User: The target is a bacterial ParE-like toxin domain-containing protein.

Target sequence: MKSSVTKTFRKRLSELPKSIQEQAVKAYALWKKDPYHPSLQFKRVSQRQPIYSARVTISYRVLGLLESNHIYWYWIGTHDEYDELLKRM

Starting nanobody binder, numbered sequentially: QVQLVESGGGLAQAGGSLRLSCAASGRTSSIELMAWFRQPPGKEREFVAAGFTDDDFKYYADSVKGRFTISRDNAKNTVYLQMNSLKPEDTAVYYCAALDVDPSTPYKPRWYWGQGTQVTVSS

A model of the two together, with the target as the first chain:
């Protein structure tokens, strides 16, 4: 499964603490090797759209949209922001 | 609120070339990338190429690498697909697509699709 990151994702990531940026890089490398590694909690989170989430840290999550066997990572944020987004999905 | 109009399809001979265009209009400010997909006869729609709106990164399906080139004219909000060394297997309806992610509503990312343009490659 291939993936890429969107412009908006890169901008949000650059605005986060450096330690979170480093952990996001590690999570992405792990996801490329083993997307179902338990620490990633990679899963579909919307029934209406093929939106997937993954864990960067206990406090940070990412969202990706699946199209034609390719994940487009378009959002990164705190777990609290993520919980609010899930309610609207 | 994004309209995509493809043009440039038609009939080509194997080994020939075609150039597809896709003009985007409407609310284009939150478009993250533009892409080309194709649907061969009797098959599912498949990815061809994508490019980000303000980045040099371009992605190609293995089946078209080296033969097809995606490019963008930002002044015209237009993306192009230059198709060289065409093969009969390239016969398909080609769709332009745009991924829209409004930063204020990340819970509803959306693909917009054009109506498609037929490309037919005869041997």
């Amino acid at each position: 499964m291939k993936s890429s990151v969107t412009k908006t994702f890169r901008k949000r990531l650059s605005e986060l603490p450096k330690s979170i940026q480093e952990q996001a890089v590690k999570a992405y490398a792990l996801w490329k090797k083993d997307p179902y590694h338990p620490s990633l909690q990679f899963k579909r989170v919307s029934q209406r759209q093929p939106i997937y989430s993954a864990r960067v840290t206990i406090s940070y999550r990412v969202l990706g949209l699946l199209e034609s066997n390719h994940i487009y990572w378009y959002w990164i944020g705190t777990h609290d922001e993520y919980d609010e987004l899930l309610k609207r999905m | 609120q994004v309209q995509l109009v493809e043009s440039g399809g038609g009939l080509a001979q194997a080994g020939g070339s075609l150039r597809l265009s896709c003009a985007a209009s409407g609310r284009t400010s939150s478009i993250e990338l533009m892409a080309w997909f194709r649907q061969p006869p009797g098959k599912e729609r498949e990815f061809v190429a994508a490019g980000f709106t303000d980045d040099d990164f371009k992605y190609y399906a293995d089946s078209v690498k080296g033969r097809f080139t995606i490019s963008r004219d930002n002044a015209k909000n237009t993306v192009y697909l230059q198709m060289n060394s065409l093969k009969p297997e390239d016969t398909a309806v080609y769709y332009c697509a745009a991924l829209d992610v409004d930063p204020s509503t990340p819970y509803k990312p959306r693909w917009y699709w054009g109506q498609g343009t037929q490309v037919t490659v005869s041997s």

Model: Every structure here, and every gain, loss or tie, is a computational estimate rather than a measurement.

User: The first round changes the binder's tyrosine 59 to glycine, in CDR2, where the ring rests on target Ser4. Does predicted affinity rise or fall?

Model: Neither; it is about unchanged, so the starting design remains the template. Gly59 makes no lasting contact, and binder Tyr107 loses target Leu85. The ring apparently contributes little.

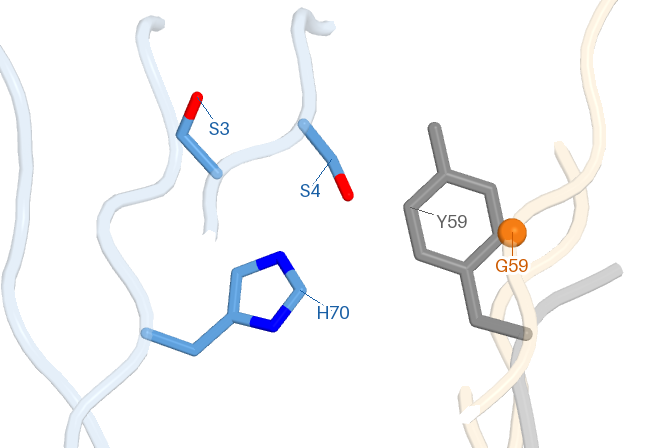
Tyrosine 59 to glycine near target Ser3, Ser4 and His70, with the old side chain gray, the new residue orange and the target blue. Here and below, any dashes link polar atoms that lie close in one sampled model; only those that persist from model to model count as bonds in the text.

User: Next come aspartate 54 to glutamate and tyrosine 107 to arginine. Asp54 touches target Lys7; Tyr107, in CDR3, lies against target Leu85, Arg88 and Met89 and hydrogen-bonds to Arg88. Does the pair reduce predicted binding?

Model: Yes, it reduces it, and both are dropped. Glu54 adds a salt bridge to target Lys7, but Arg107 loses Leu85 and the hydrogen bond. A positive charge beside target Arg88 may be unfavorable, though neither change is isolated.

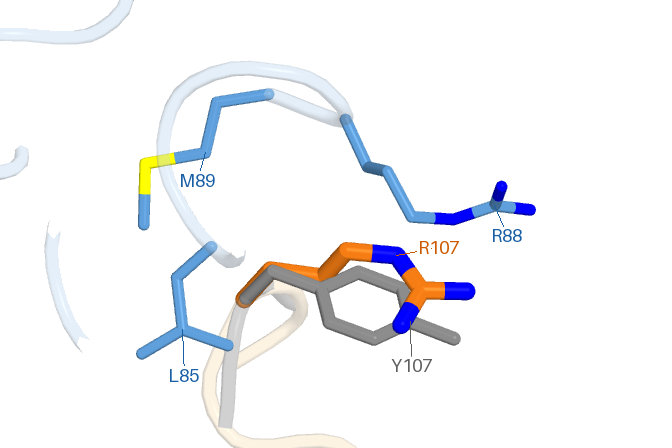
Tyrosine 107 to arginine, with target Leu85, Arg88 and Met89.

User: Does tyrosine 107 to histidine alone, at that same patch, improve predicted affinity?

Model: No, it is steady, and the template stands. His107 keeps target Arg88 and Met89 but loses Leu85 and the hydrogen bond, while binder Asp54 gains a salt bridge to target Arg10. A smaller polar ring seems adequate in this arrangement.

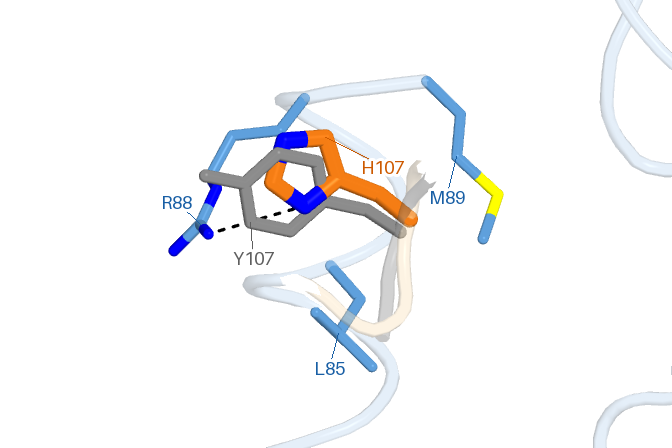
Tyrosine 107 to histidine, with target Leu85, Arg88 and Met89.

User: Leu99, in CDR3, sits against target Tyr72. Would leucine 99 to aspartate bind weaker than the template, or stronger?

Model: Much weaker, by prediction, so leucine stays. The variant finds no reliable placement on the target. Burying a carboxylate against an aromatic ring probably costs hydration with nothing in return.

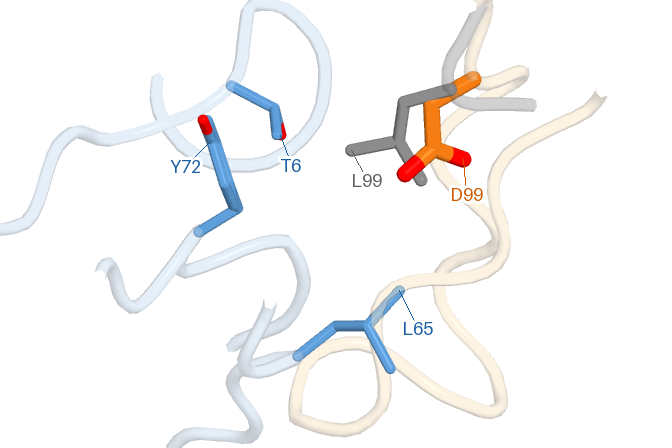
Leucine 99 to aspartate, laid onto the earlier pose, with target Thr6, Leu65 and Tyr72.

User: Consider leucine 33 to arginine, in CDR1, where the leucine also touches target Tyr72. Does it raise, lower or preserve modelled binding?

Model: It lowers it, and is discarded. Arg33 still reaches target Tyr72, so the contacts don't explain the loss. A long, charged side chain may suit this spot poorly.

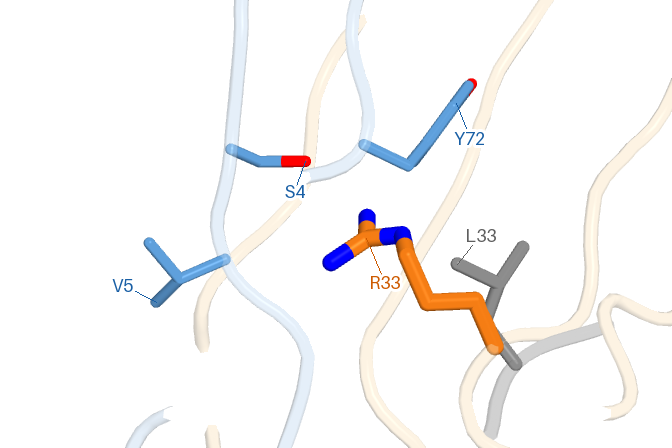
Leucine 33 to arginine, with target Ser4, Val5 and Tyr72.

User: Do leucine 33 to valine and valine 101 to isoleucine together compromise predicted binding? The old residues touch target Tyr72 and Tyr74, respectively.

Model: No, they are an improvement, and both enter the template. Val33 keeps Tyr72, while Ile101 spans target Tyr74 and Thr8. Binder Phe52 gains target Ser4 and Asp54 bridges to target Arg10, although binder Tyr59 and Trp113 lose contacts. A closer hydrophobic fit is plausible, but the credit can't be divided.

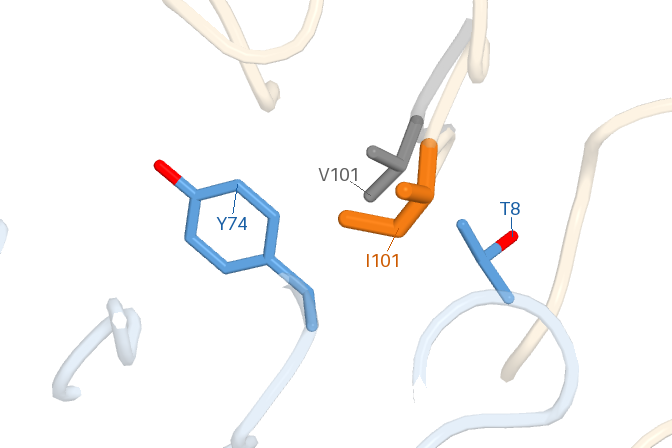
Valine 101 to isoleucine, with target Thr8 and Tyr74.

User: Pro106, in CDR3, rests on target Trp75 and Leu85, and its backbone hydrogen-bonds to target Tyr74. Does proline 106 to glycine gain or lose predicted affinity?

Model: It gains, and joins the template. Gly106 only grazes target Leu85 and Arg88, but binder Tyr107 shifts from Arg88 and Met89 into a site lined by target Thr8, Arg12, Tyr74, Trp75 and Leu85. Binder Phe47, Phe57 and Leu99 also gain contacts. Removing proline probably gives the tyrosine room and the loop freedom to turn.

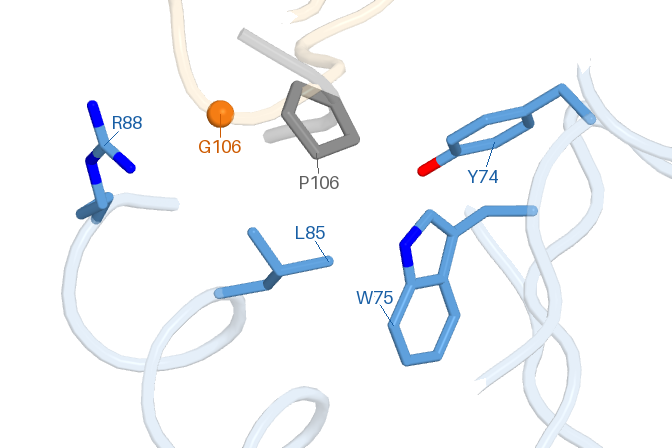
Proline 106 to glycine, with target Tyr74, Trp75, Leu85 and Arg88.

User: In that site, binder Tyr107 also hydrogen-bonds to target Arg12. Does tyrosine 107 to leucine reduce predicted binding?

Model: Yes, sharply, so tyrosine stays. Leu107 retains only target Trp75. It probably lacks the reach to fill the site, and it has no hydroxyl to offer Arg12.

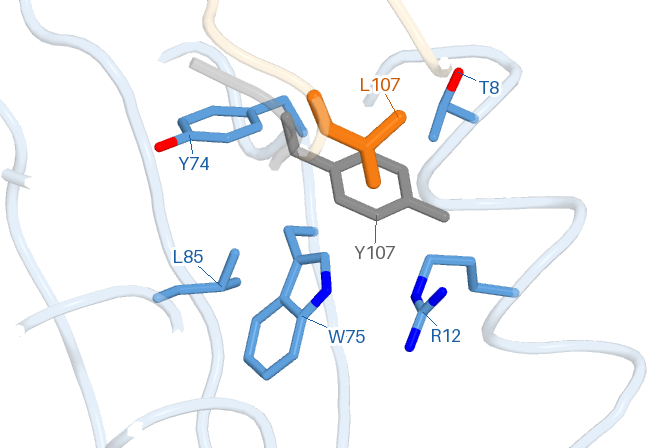
Tyrosine 107 to leucine, with target Thr8, Arg12, Tyr74, Trp75 and Leu85.

User: Glu32, in CDR1, touches target Thr6 and Lys7, and hydrogen-bonds to the Lys7 and Thr8 backbone and the Thr8 side chain. Does glutamate 32 to tyrosine improve predicted affinity?

Model: No, it drops steeply, and the template is kept. No trustworthy bound arrangement emerges. A bulky ring probably cannot reproduce the carboxylate's closely spaced hydrogen bonds.

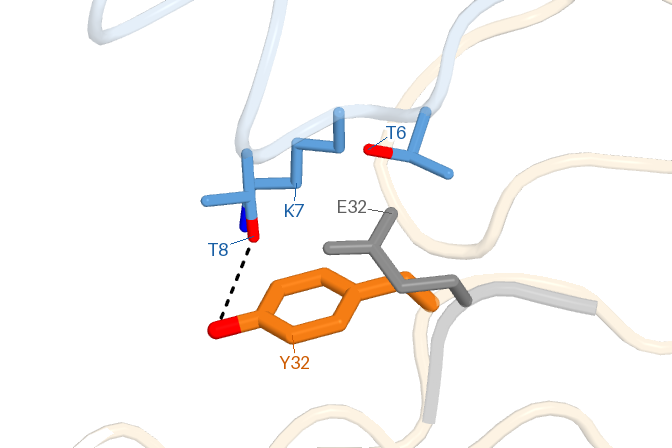
Glutamate 32 to tyrosine, with target Thr6, Lys7 and Thr8.

User: Would phenylalanine 57 to leucine with glycine 106 to tryptophan bind weaker or stronger? Phe57, in CDR2, contacts target Ser4 and His70; Gly106 just brushes target Leu85 and Arg88.

Model: Far weaker in the model, so neither is kept. Leu57 merely skims target Arg10. Trp106 takes over the site binder Tyr107 occupied, and the tyrosine returns to target Arg88 and Met89. That displacement may be costly despite tryptophan's broad contact, but losing the Phe57 ring could matter too.

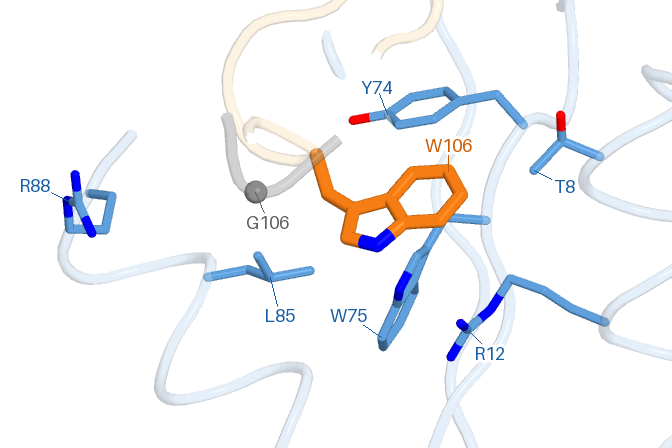
Glycine 106 to tryptophan, with target Thr8, Arg12, Tyr74, Trp75, Leu85 and Arg88.

User: Consider glutamate 32 to tyrosine with tyrosine 107 to aspartate, replacing the binder's links to target Thr6 through Thr8 and to the site by Trp75. What happens to predicted binding?

Model: It falls greatly, and both are dropped. The complex has no dependable geometry. Tyr32 alone already does this, so the round says little about Asp107.

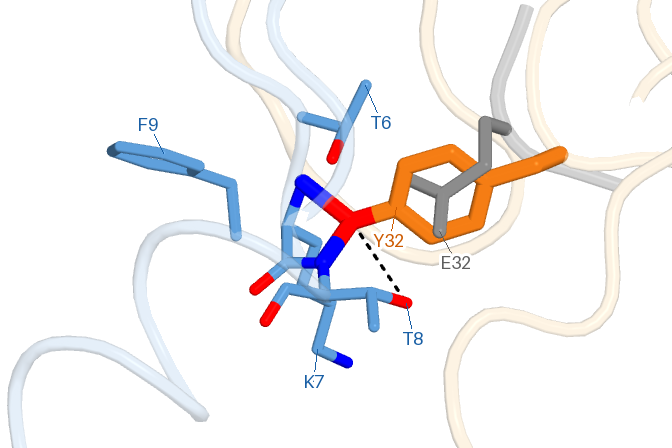
Glutamate 32 to tyrosine, with target Thr6, Lys7, Thr8 and Phe9.

User: Ala50, in CDR2, is only just within reach of target Tyr72. Does alanine 50 to leucine compromise predicted binding?

Model: Yes, it does, so alanine stays. Leu50 settles against Tyr72, but binder Val33 loses that ring and binder Phe47 loses target Ser68. Binder Arg45 and Trp113 gain target Glu67, evidently without compensating. The added bulk seems to crowd an occupied surface.

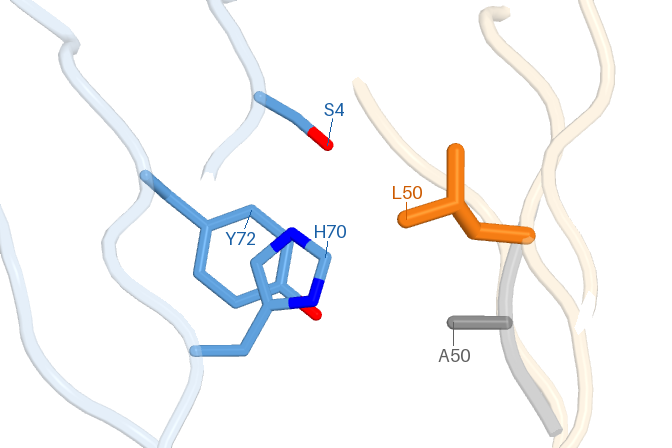
Alanine 50 to leucine, with target Ser4, His70 and Tyr72.

User: Does glutamate 32 to valine, replacing the hydrogen-bond partner of target Lys7 and Thr8, gain or lose predicted affinity?

Model: It loses heavily and is discarded. The binding orientation becomes uncertain. Valine is small but cannot hydrogen-bond through its side chain, which suggests bulk is not the only problem here.

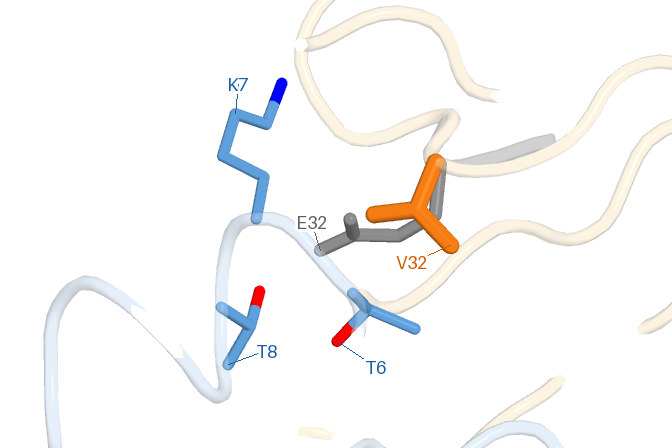
Glutamate 32 to valine, laid onto the earlier pose, with target Thr6, Lys7 and Thr8.

User: Does glutamate 32 to asparagine, against those same target residues, reduce predicted binding?

Model: No, it increases it, and this becomes the template. Asn32 keeps the hydrogen bonds to target Lys7 and Thr8 and adds one to Thr6. The backbones of binder Ser29 and Ile31 also bond to Lys7, while Phe52, Phe57 and Tyr107 each lose a contact. An amide both donates and accepts hydrogen bonds, which likely suits these threonines.

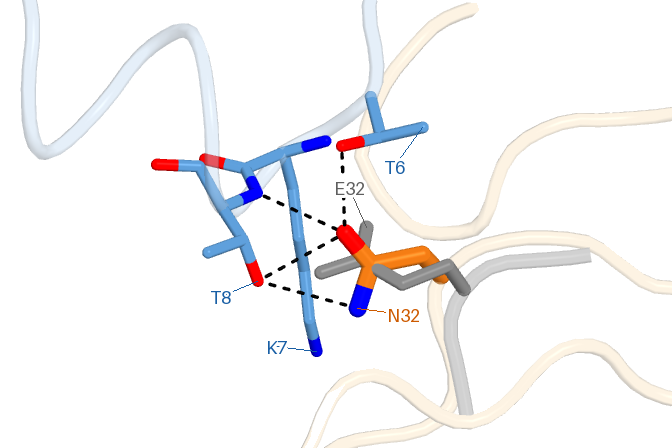
Glutamate 32 to asparagine, with target Thr6, Lys7 and Thr8.

User: Does asparagine 32 to glycine, at that network with target Thr6, Lys7 and Thr8, improve predicted affinity?

Model: No, it drops a long way, so asparagine stays. Gly32 hardly reaches target Lys7, and binder Ser29 and Ile31 lose their bonds to it. The polar side chain appears to secure the surrounding loop as well.

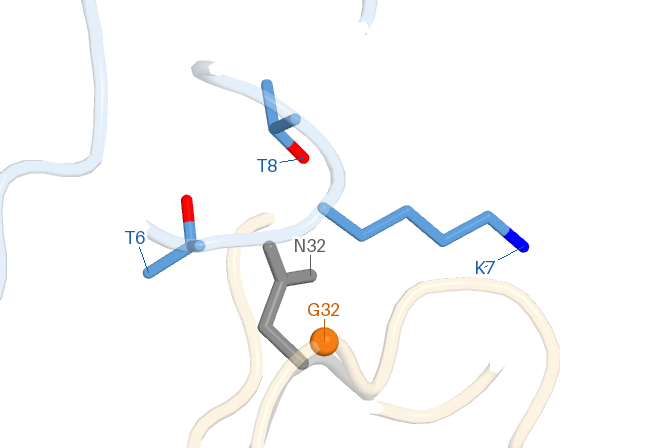
Asparagine 32 to glycine, with target Thr6, Lys7 and Thr8.

User: Phe52, in CDR2, leans on target Ser4 and Tyr72. Would phenylalanine 52 to glutamine bind weaker or stronger?

Model: Stronger, by prediction, and it enters the template. Gln52 gives up Tyr72 but hydrogen-bonds to target Ser4 and the Val5 backbone, and binder Phe57 regains Ser4. The amide probably satisfies polar groups on this target strand that a phenyl ring could only cover.

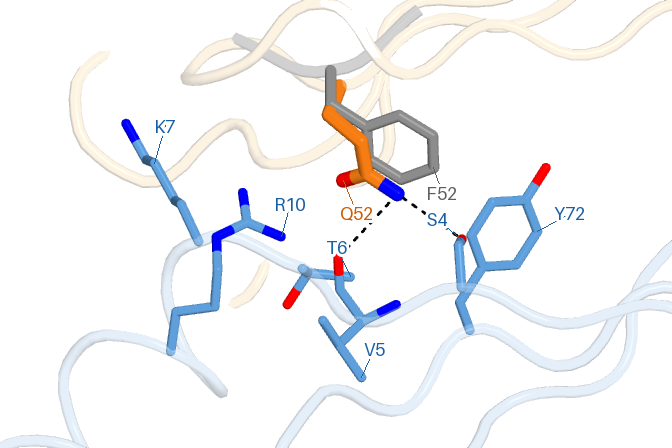
Phenylalanine 52 to glutamine, with target Ser4, Val5, Thr6, Lys7, Arg10 and Tyr72.

User: Consider proline 109 to aspartate, in CDR3. The proline nestles against target Ile51, Leu65 and Tyr74, and its backbone hydrogen-bonds to target Gln49. Does the change raise, lower or preserve modelled binding?

Model: It lowers it greatly, so proline stays. No convincing docked structure results. A charge probably fits badly in this hydrophobic patch, and the loop may also miss proline's rigidity.

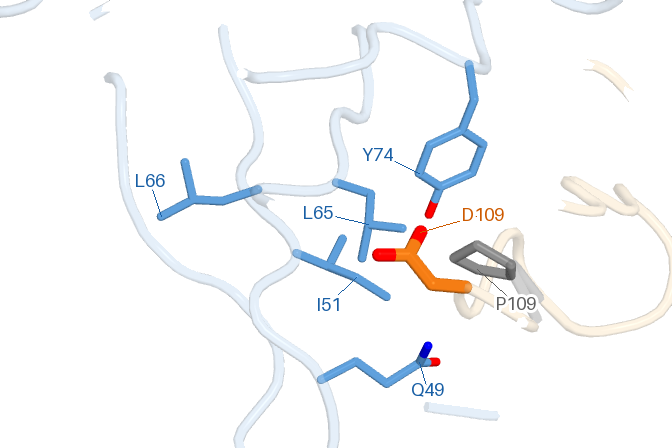
Proline 109 to aspartate, laid onto the earlier pose, with target Gln49, Ile51, Leu65, Leu66 and Tyr74.

User: Thr105, in CDR3, hydrogen-bonds through its backbone to target Arg88. Does threonine 105 to tyrosine compromise predicted binding?

Model: No, it roughly matches the template, which is retained. Tyr105 holds no consistent contact, so that backbone bond seems dispensable.

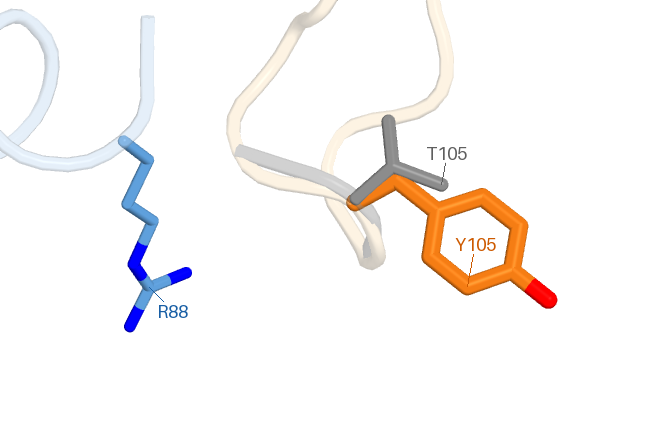
Threonine 105 to tyrosine, with target Arg88.

User: Asn32 now touches target Thr6 and hydrogen-bonds to Thr6, Thr8 and the Thr8 backbone. Does asparagine 32 to glutamate gain or lose predicted affinity?

Model: Neither; it is about level, and asparagine stays. Glu32 bonds to target Thr8 and the Lys7 and Thr8 backbone, while binder Ile101 and Trp111 each lose a contact. Asparagine's earlier advantage may depend on its surroundings, which now include Gln52; the contacts don't settle this.

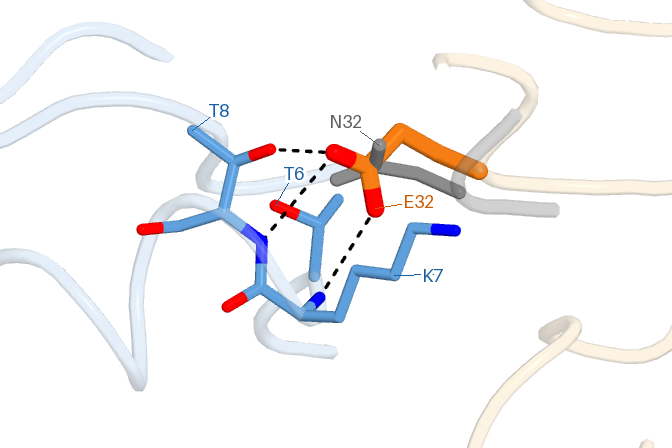
Asparagine 32 to glutamate, with target Thr6, Lys7 and Thr8.

User: Which design is best overall?

Model: The one carrying glutamate 32 to asparagine, leucine 33 to valine, phenylalanine 52 to glutamine, valine 101 to isoleucine and proline 106 to glycine. It is predicted to bind far better than the start, with a confidently modelled interface.

Final sequence: QVQLVESGGGLAQAGGSLRLSCAASGRTSSINVMAWFRQPPGKEREFVAAGQTDDDFKYYADSVKGRFTISRDNAKNTVYLQMNSLKPEDTAVYYCAALDIDPSTGYKPRWYWGQGTQVTVSS

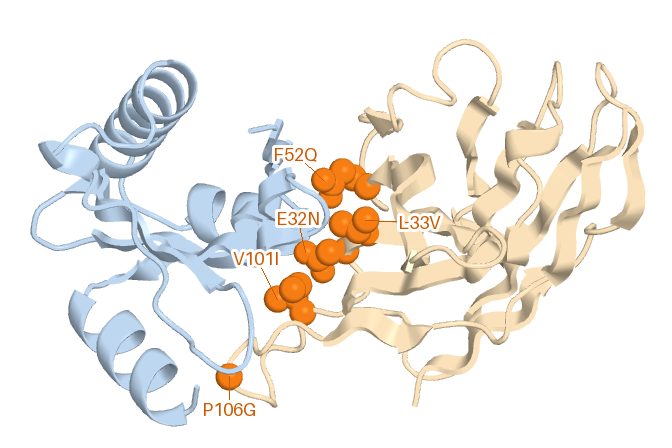
The whole final complex, with the target pale blue, the binder pale orange and side chains that differ from the start as orange spheres.

User: What does this target want from a binder?

Model: Along target Ser4 through Thr8, the predictions favor hydrogen-bonding side chains: asparagine or glutamate at binder position 32 and glutamine at 52. Nearby, binder Asp54 and Asp55 pair with target Arg10.

Across target Ile51, Leu65, Tyr72 and Tyr74, they favor fitted hydrophobic residues, here binder Val33, Leu99, Ile101 and Pro109. Beside target Arg12 and Trp75, they favor tyrosine at binder position 107, with glycine at 106 apparently letting it in.

They disfavor charge at binder positions 33, 99 and 109, extra bulk at 50, leucine at 107, and tyrosine, valine or glycine at 32. Positions 59 and 105 look tolerant, though each is tested only once.